Student: The target is a bacterial transketolase C-terminal domain-containing protein, and the binder is a nanobody.

Target sequence: MTEGPVPEEEYVIDFGKGDVKRAGKDVTLIAWGGMVAKSLAVADDLARENIDVEVVDPRTLVPLDRDLLIESVKKTEHVVIAQEAVRRGGVASDLASIIQEEAFDYLDAPIQIVAGKNTPIPYNKSLESSCIPQEEDIAAGVKRAVYADQPVEDLS

Starting nanobody: QVQLVESGGGSVQAGGSLRLSCAASGTTFRLIAAGWFRQAPGKEREGVAALRVGDGGKYYADSVKGRFTVSLDNAKNTVYLQMNSLKPEDTALYYCAALVTLRDEYGRPRVKEYWGQGTQVTVSA

Here is the predicted structure of the unmutated complex.
Amino acid sequence: MTEGPVPEEEYVIDFGKGDVKRAGKDVTLIAWGGMVAKSLAVADDLARENIDVEVVDPRTLVPLDRDLLIESVKKTEHVVIAQEAVRRGGVASDLASIIQEEAFDYLDAPIQIVAGKNTPIPYNKSLESSCIPQEEDIAAGVKRAVYADQPVEDLS
Amino acid sequence: QVQLVESGGGSVQAGGSLRLSCAASGTTFRLIAAGWFRQAPGKEREGVAALRVGDGGKYYADSVKGRFTVSLDNAKNTVYLQMNSLKPEDTALYYCAALVTLRDEYGRPRVKEYWGQGTQVTVSA
């Protein structure tokens, strides 16, 4: 069973309007396609650890809902971008570049990217599933973003 | 730096087909996303179809779903809009837009949005 994203070939949307899937105040988790459901599950789990995750789906990139993204980053000051593809195979690095150029002064920590794992060629579906980010990978990325600016003694 | 040139517009009878092309050229760049927009006289510009490079996400306006198809030839940096079953209400000036990454004079990546000049599509009853 494949849990990866399904392209939205017939999806009808308001062009240039992103979607805040879950409001939060501590970290902006940008996700699309198949990563949205996993990101929402991670946000619910991390709320129990007092980490309030905002989940944002940018939807179209032309036009990009820049105001939505920048306003979220100004509020949370921490950013994670989750994509199903490996880092070089998707657009997460391009989104990070936009956010850094336009909102650098609001970031309290480096932008974290959670992406597919680089494997040569999967031999079966089990190996293919393990290449896609799982909830624990996304959660780890969120914690890296949120805790990057804390002194070590405060983490005890 | 990057120029988008639309082609393939023209006049056609209702029920006909046209294929629009949008060729992106210029300084070395990487295409991130592209889309088609249209504006009829006296109306606001509206999105028609868009795609994300990489994951293949495609989006369509409700009014064109099932009739129009957006596609990309990444090797040629050319975006297409196949328009079938055309209606008089599809008459508009059609624009191509693209989001690209290019490098500035210091080699730093920059993300920029470019627009074409538009190509006219006229559908007669």

How does the starting design sit?

Tutor: Every structure and binding effect we discuss is computed rather than measured. Numbering runs sequentially along each chain, without an antibody scheme, and all mutations are in the nanobody.

In CDR1, Arg30 forms a salt bridge with target Asp94, Ile32 rests against target Val91 and Asp94, and Ala33 meets target Leu61 and Val62. Framework Phe37 covers target Val62 and Pro63. In CDR2, Arg52 and Asp55 engage target Trp32, while Tyr59 lies across target Tyr11, Ile13, Phe15, Arg59 and Thr60. In CDR3, Thr101 hydrogen bonds to target Asp94, Arg110 pairs with target Glu101, and Val111 touches target Ile98.

Student: What happens with alanine 34 to glycine and leucine 99 to isoleucine?

Tutor: Predicted binding is greatly reduced. Ala34 grazes target Val62 and Leu99 rests on target Leu61, but the variant has no reliable placement. Glycine's flexibility or isoleucine's branching near the backbone could be responsible.

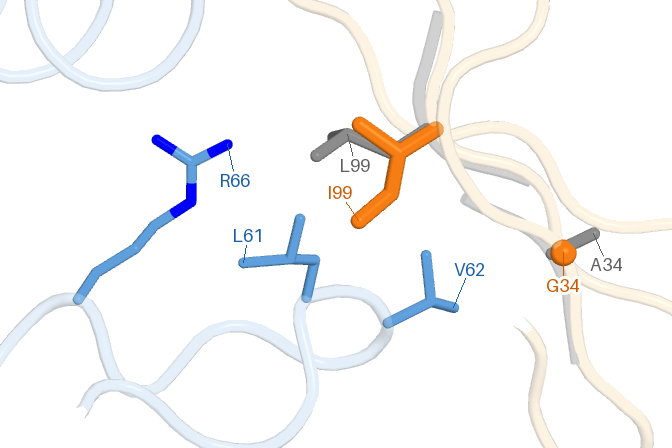
Alanine 34 to glycine and leucine 99 to isoleucine near target Leu61 and Val62, with old side chains gray, new ones orange and target residues blue. Throughout, dashed lines are the polar contacts of just the one model drawn; the text counts only contacts that most of the models share.

Student: And alanine 33 to leucine, alanine 50 to isoleucine, leucine 99 to isoleucine and arginine 110 to lysine?

Tutor: This variant is predicted to bind far worse, with no clear pose. The alanines sit against target Leu61, Val62 and Phe15, where larger side chains may crowd, but the four effects cannot be separated.

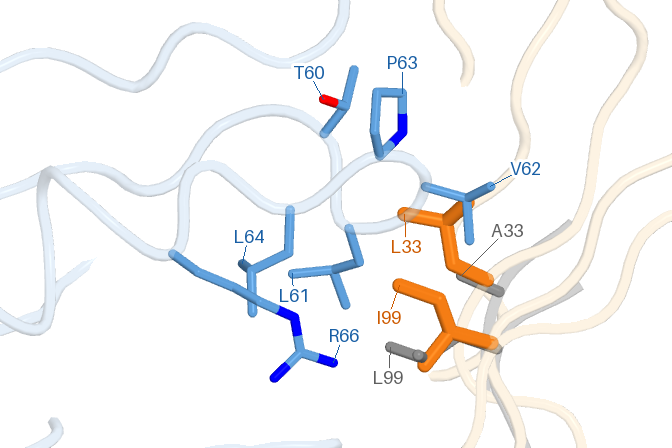
Leucine 99 to isoleucine and alanine 33 to leucine near target Leu61 and Val62.

Student: What about arginine 52 to tryptophan with alanine 97 to phenylalanine?

Tutor: The modelled interaction gets much weaker. Arg52 lies against target Trp32 and Leu61 and hydrogen bonds to the target's Arg59 backbone, while Ala97 just brushes target Val62. Without a dependable pose, neither new ring can be singled out.

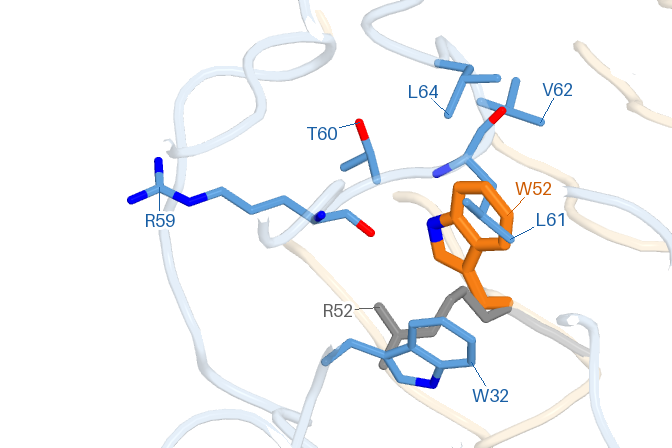
Arginine 52 to tryptophan near target Trp32, Arg59 and Leu61.

Student: Leucine 99 to methionine on its own?

Tutor: That is expected to reduce affinity sharply. Methionine is also hydrophobic, yet the complex becomes uncertain. Leucine's contact with target Leu61 alone does not explain so large an effect.

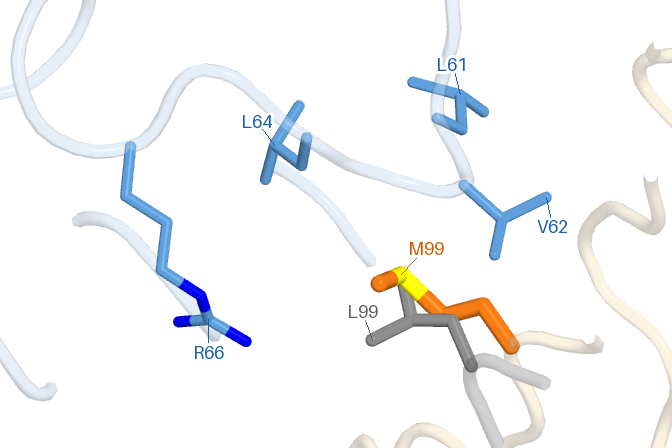
Leucine 99 to methionine near target Leu61, Val62 and Leu64.

Student: Suppose we combine alanine 34 to valine, glycine 57 to arginine, threonine 101 to tyrosine and tyrosine 106 to serine.

Tutor: It is predicted to bind much more weakly, and no convincing arrangement emerges. Gly57 and Tyr106 have no lasting target contact. Replacing Thr101, which hydrogen bonds to target Asp94, is one possible cause.

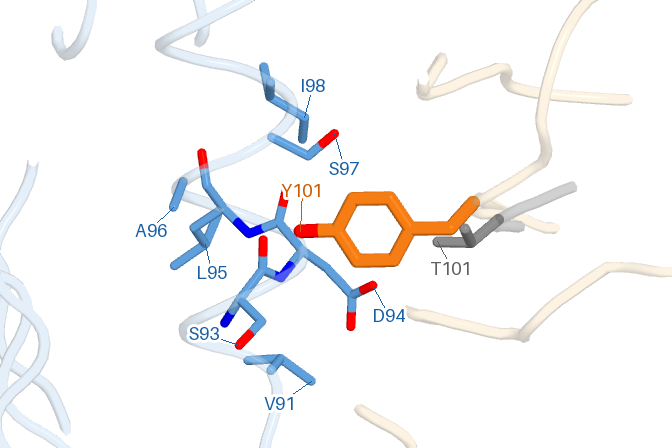
Threonine 101 to tyrosine near target Asp94, Ser97 and Ile98.

Student: What does tyrosine 59 to phenylalanine do?

Tutor: Predicted binding is greatly improved, and this becomes the working design. The ring keeps target Phe15, Arg59 and Thr60 but leaves target Tyr11 and Ile13. Shedding the hydroxyl may ease burial of the ring in this setting, though the contacts do not establish that.

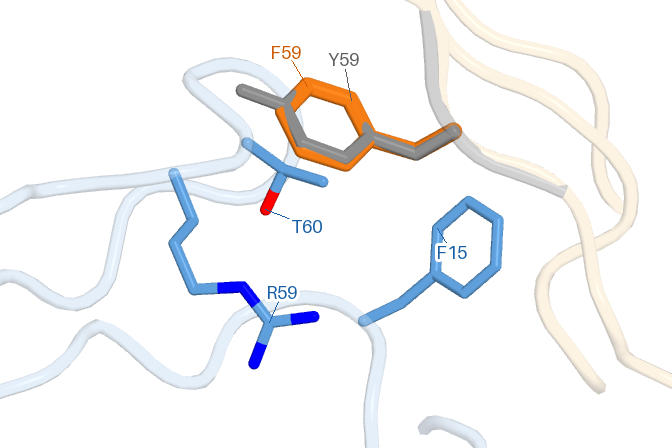
Tyrosine 59 to phenylalanine beside target Phe15, Arg59 and Thr60.

Student: From there, alanine 50 to serine with arginine 52 to tryptophan?

Tutor: The pair is predicted to bind more tightly, so both join the working design. Ser50 keeps alanine's contact with target Phe15, adds target Thr60 and hydrogen bonds to the target's Val62 backbone. Trp52 retains arginine's contacts, including the backbone hydrogen bond, and also reaches target Pro58 and Val91. A broad ring plausibly suits this largely hydrophobic patch, though the mutations share the credit. The pose shifts, parting Ala33 from target Val62 and loosening Leu99 from target Leu61.

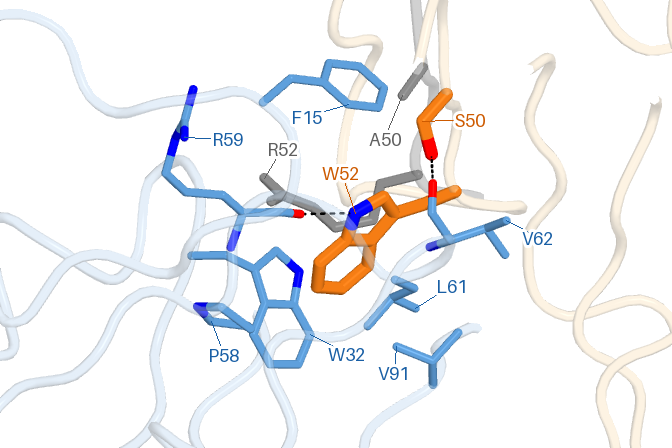
Arginine 52 to tryptophan and alanine 50 to serine among target Phe15, Trp32, Pro58, Val62 and Val91.

Student: How about alanine 34 to serine, serine 50 to alanine, tryptophan 52 to aspartate and phenylalanine 59 to tyrosine?

Tutor: Together they are expected to reduce affinity greatly, and the pose is unresolved. Alanine lacks Ser50's hydrogen-bonding hydroxyl, and aspartate puts a small charged group where Trp52 covers hydrophobic surface. Either could contribute.

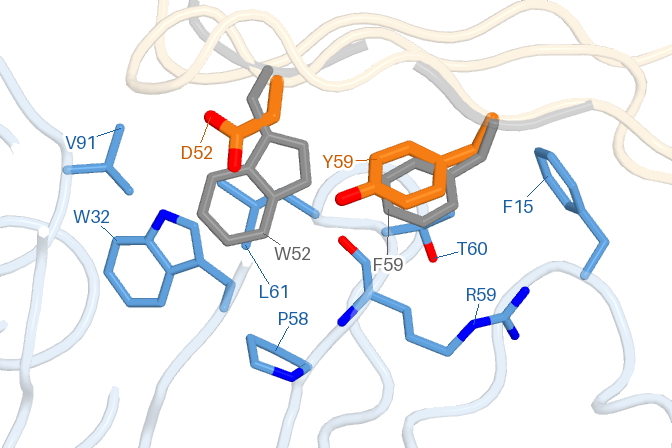
Tryptophan 52 to aspartate and phenylalanine 59 to tyrosine near target Phe15, Trp32, Arg59 and Leu61.

Student: Serine 50 to aspartate with leucine 99 to phenylalanine?

Tutor: The modelled interaction gets far weaker, leaving no trustworthy complex. A charge may be hard to bury where Ser50 meets target Phe15 and the Val62 backbone. Leu99 only skims target Leu61, Val62 and Ile98, but a rigid ring might not fit there.

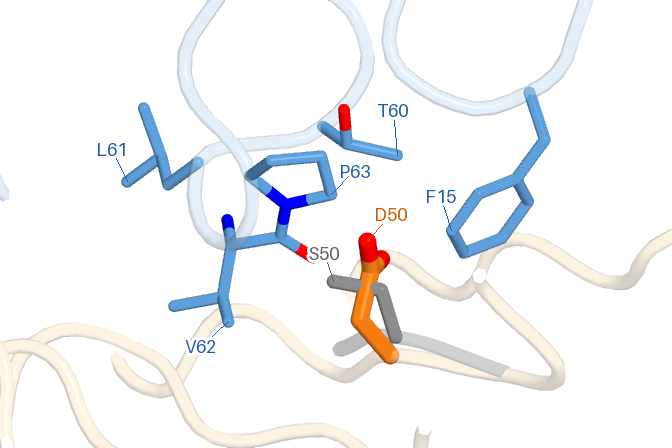
Serine 50 to aspartate near target Phe15, Thr60 and Val62.

Student: And just arginine 30 to serine?

Tutor: That design is predicted to bind much worse and has no settled position. Serine is short and uncharged, so it cannot replace the salt bridge to target Asp94. As the only mutation, it suggests that this charge pair matters.

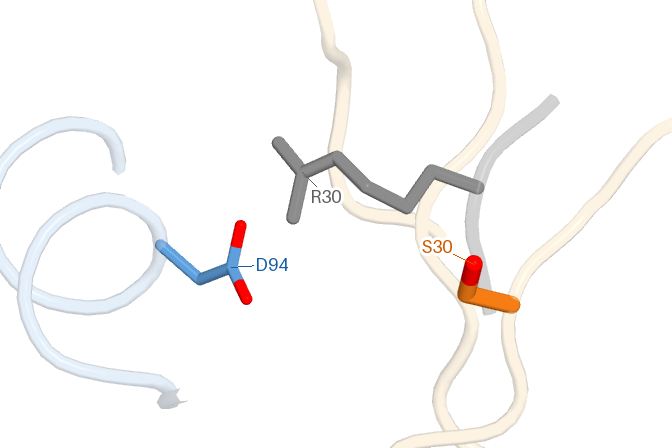
Arginine 30 to serine near target Asp94.

Student: What of arginine 30 to valine, alanine 34 to valine, tryptophan 52 to methionine and alanine 97 to phenylalanine?

Tutor: Predicted binding is greatly reduced, with the docking uncertain. Losing the bridge to target Asp94 might suffice, but Trp52's broad ring also goes, and two alanines near target Val62 grow.

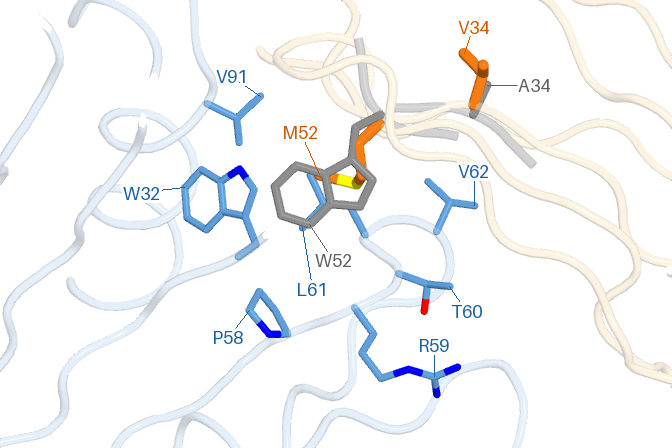
Tryptophan 52 to methionine and alanine 34 to valine near target Trp32, Leu61 and Val62.

Student: Take arginine 30 to glutamate, serine 50 to threonine, valine 53 to leucine and phenylalanine 59 to tyrosine.

Tutor: This combination is predicted to bind far more weakly, without a credible pose. Glutamate would face target Asp94 with a like charge in place of arginine's attraction. That is a plausible cause, although the other mutations remain entangled with it.

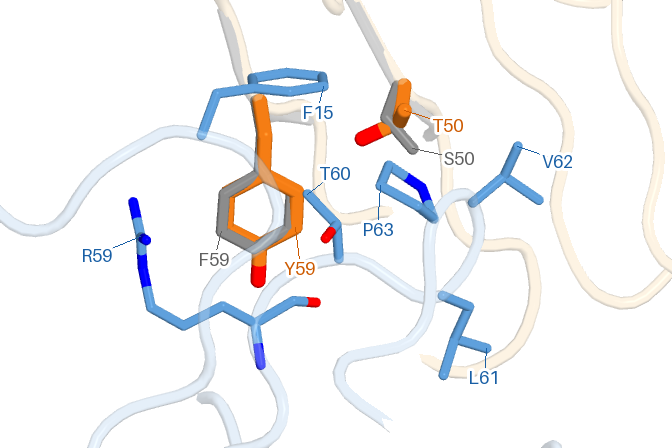
Phenylalanine 59 to tyrosine and serine 50 to threonine near target Phe15, Arg59, Thr60 and Val62.

Student: Isoleucine 32 to leucine with phenylalanine 59 to tyrosine?

Tutor: The modelled interaction gets much weaker, and its geometry is unclear. Ile32 fits against target Val91 and Asp94, and Phe59 against target Arg59 and Thr60. Leucine's different shape or the restored hydroxyl could be at fault.

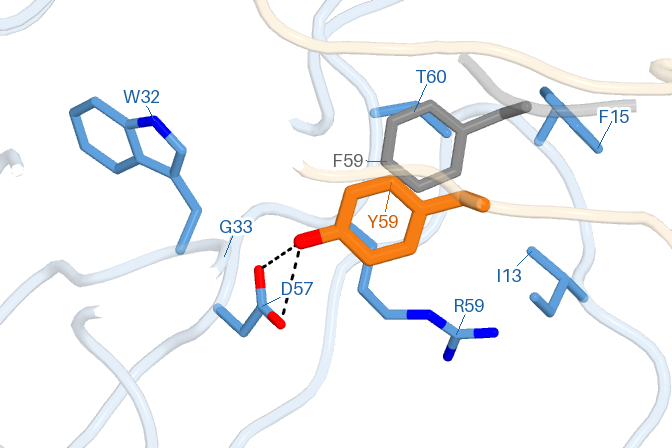
Phenylalanine 59 to tyrosine near target Phe15, Arg59 and Thr60.

Student: What about aspartate 55 to glutamate, phenylalanine 59 to tyrosine, leucine 99 to methionine and glutamate 113 to aspartate?

Tutor: These are expected to enhance affinity, and all four enter the working design. Glu55 keeps the hydrogen bond to target Trp32 and now also lies against it. Its backbone partner switches from target Ala85 to Glu84, despite that residue's nearby negative charge. Tyr59 adds contact with target Phe15, and Met99 nestles against target Leu61, Leu64 and Ile98. Asp113 forms a salt bridge with target Arg66, whereas Glu113 merely grazed target Val62.

No single mutation can claim the gain. Met99 alone lowered predicted binding in the starting design, as Tyr59 did relative to phenylalanine, so their value seems to depend on their surroundings.

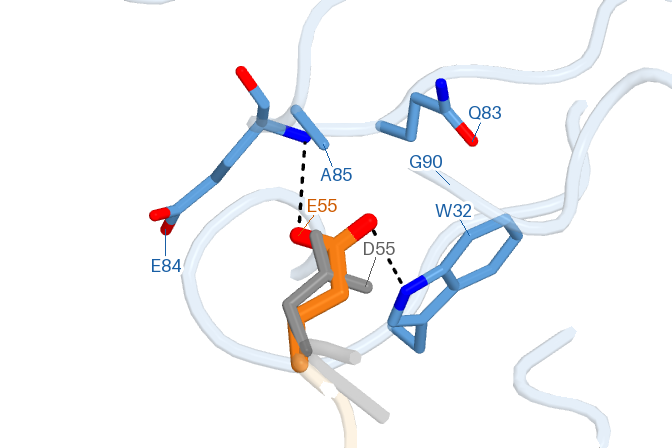
Aspartate 55 to glutamate beside target Trp32, Glu84 and Ala85.

Student: Then isoleucine 32 to valine, glycine 35 to serine, tyrosine 59 to phenylalanine and aspartate 113 to asparagine?

Tutor: Predicted binding is reduced. Val32 keeps isoleucine's partners, Phe59 trades target Phe15 for Ile13, and framework Asp62 gains target Val12. Ser35 hydrogen bonds to the target's Val62 backbone, but Ser50 loses that bond and its contact with target Thr60. Neutral Asn113 gives up the salt bridge to target Arg66. The losses may outweigh the gains.

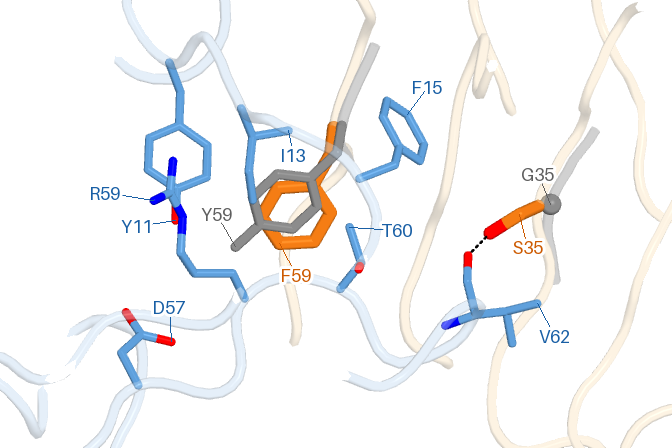
Tyrosine 59 to phenylalanine and glycine 35 to serine near target Ile13, Phe15, Thr60 and Val62.

Student: Alanine 33 to leucine, alanine 34 to lysine, tyrosine 59 to leucine and proline 109 to lysine?

Tutor: The variant is predicted to bind far worse and cannot be placed reliably. It adds bulk near target Leu61 and Val62 and removes the ring lying on target Phe15, Arg59 and Thr60. Which matters more is unknown.

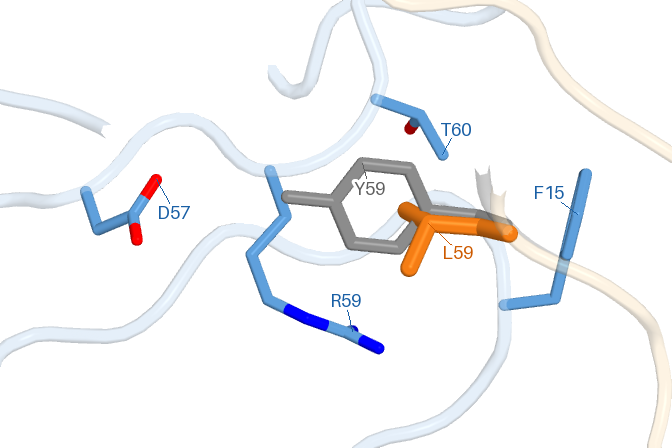
Tyrosine 59 to leucine near target Phe15, Arg59 and Thr60.

Student: How do alanine 34 to valine, glutamate 55 to asparagine, alanine 98 to isoleucine and valine 111 to tyrosine fare?

Tutor: They are expected to reduce affinity greatly, with no firm pose. Asparagine may not reproduce Glu55's hydrogen bonds, and the larger residues could crowd target Val62, Asp94 and Ile98.

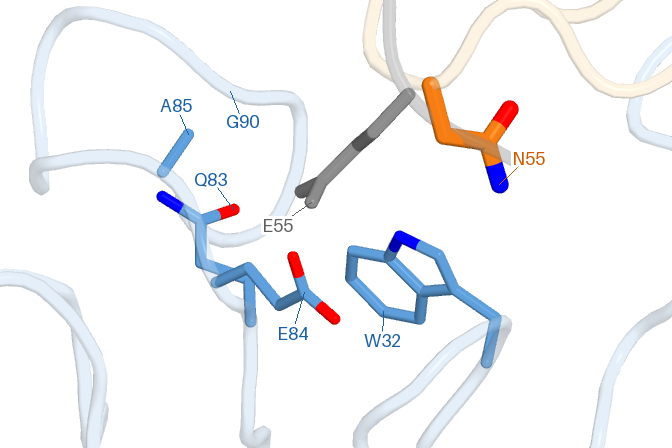
Glutamate 55 to asparagine near target Trp32 and Glu84.

Student: And serine 50 to arginine with tyrosine 59 to phenylalanine?

Tutor: Predicted binding is much reduced, and the arrangement is indeterminate. Phenylalanine has been accommodated at 59 before, so suspicion falls on arginine, long and charged where serine tucks against target Phe15, Thr60 and Val62. That remains an inference.

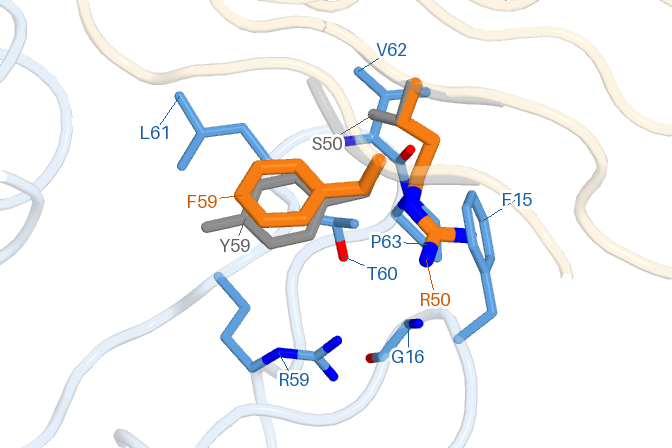
Serine 50 to arginine and tyrosine 59 to phenylalanine near target Phe15, Thr60 and Val62.

Student: Which design comes out best?

Tutor: The working design from round 14, which has a confident modelled interface and is predicted to bind far better than the start. It differs by Ser50, Trp52, Glu55, Met99 and Asp113, with tyrosine back at 59.

Final nanobody: QVQLVESGGGSVQAGGSLRLSCAASGTTFRLIAAGWFRQAPGKEREGVASLWVGEGGKYYADSVKGRFTVSLDNAKNTVYLQMNSLKPEDTALYYCAAMVTLRDEYGRPRVKDYWGQGTQVTVSA

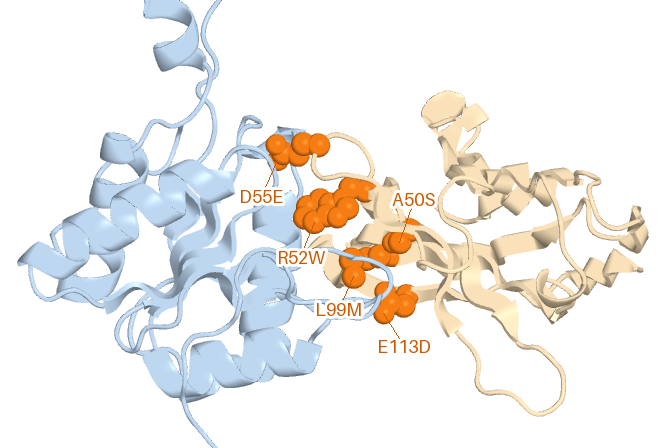
The whole final complex, with the target pale blue, the binder pale orange and side chains that differ from the start as orange spheres.

Student: So what does this target want from a binder?

Tutor: The predictions favor hydrophobic cover over the target's loop from Pro58 to Leu64. The nanobody supplies Trp52, Phe37, an aromatic ring at 59 and, in the final setting, Met99, with small, polar Ser50 bonding to the loop's backbone. Ile32 and Val111 add cover on the neighbouring helix.

Around this, they favor matched polar partners: binder Arg30 and Thr101 for target Asp94, binder Arg110 for target Glu101, binder Asp113 for target Arg66, and binder Glu55 for target Trp32. Arg30 has the most direct support.

They disfavor losing that arginine, putting charge or bulk at 50, shrinking Trp52, and replacing the alanines at 33, 34, 97 and 98, although most of this evidence comes from combined mutations. At 59 and 99, the favored side chain appears to depend on the rest of the interface.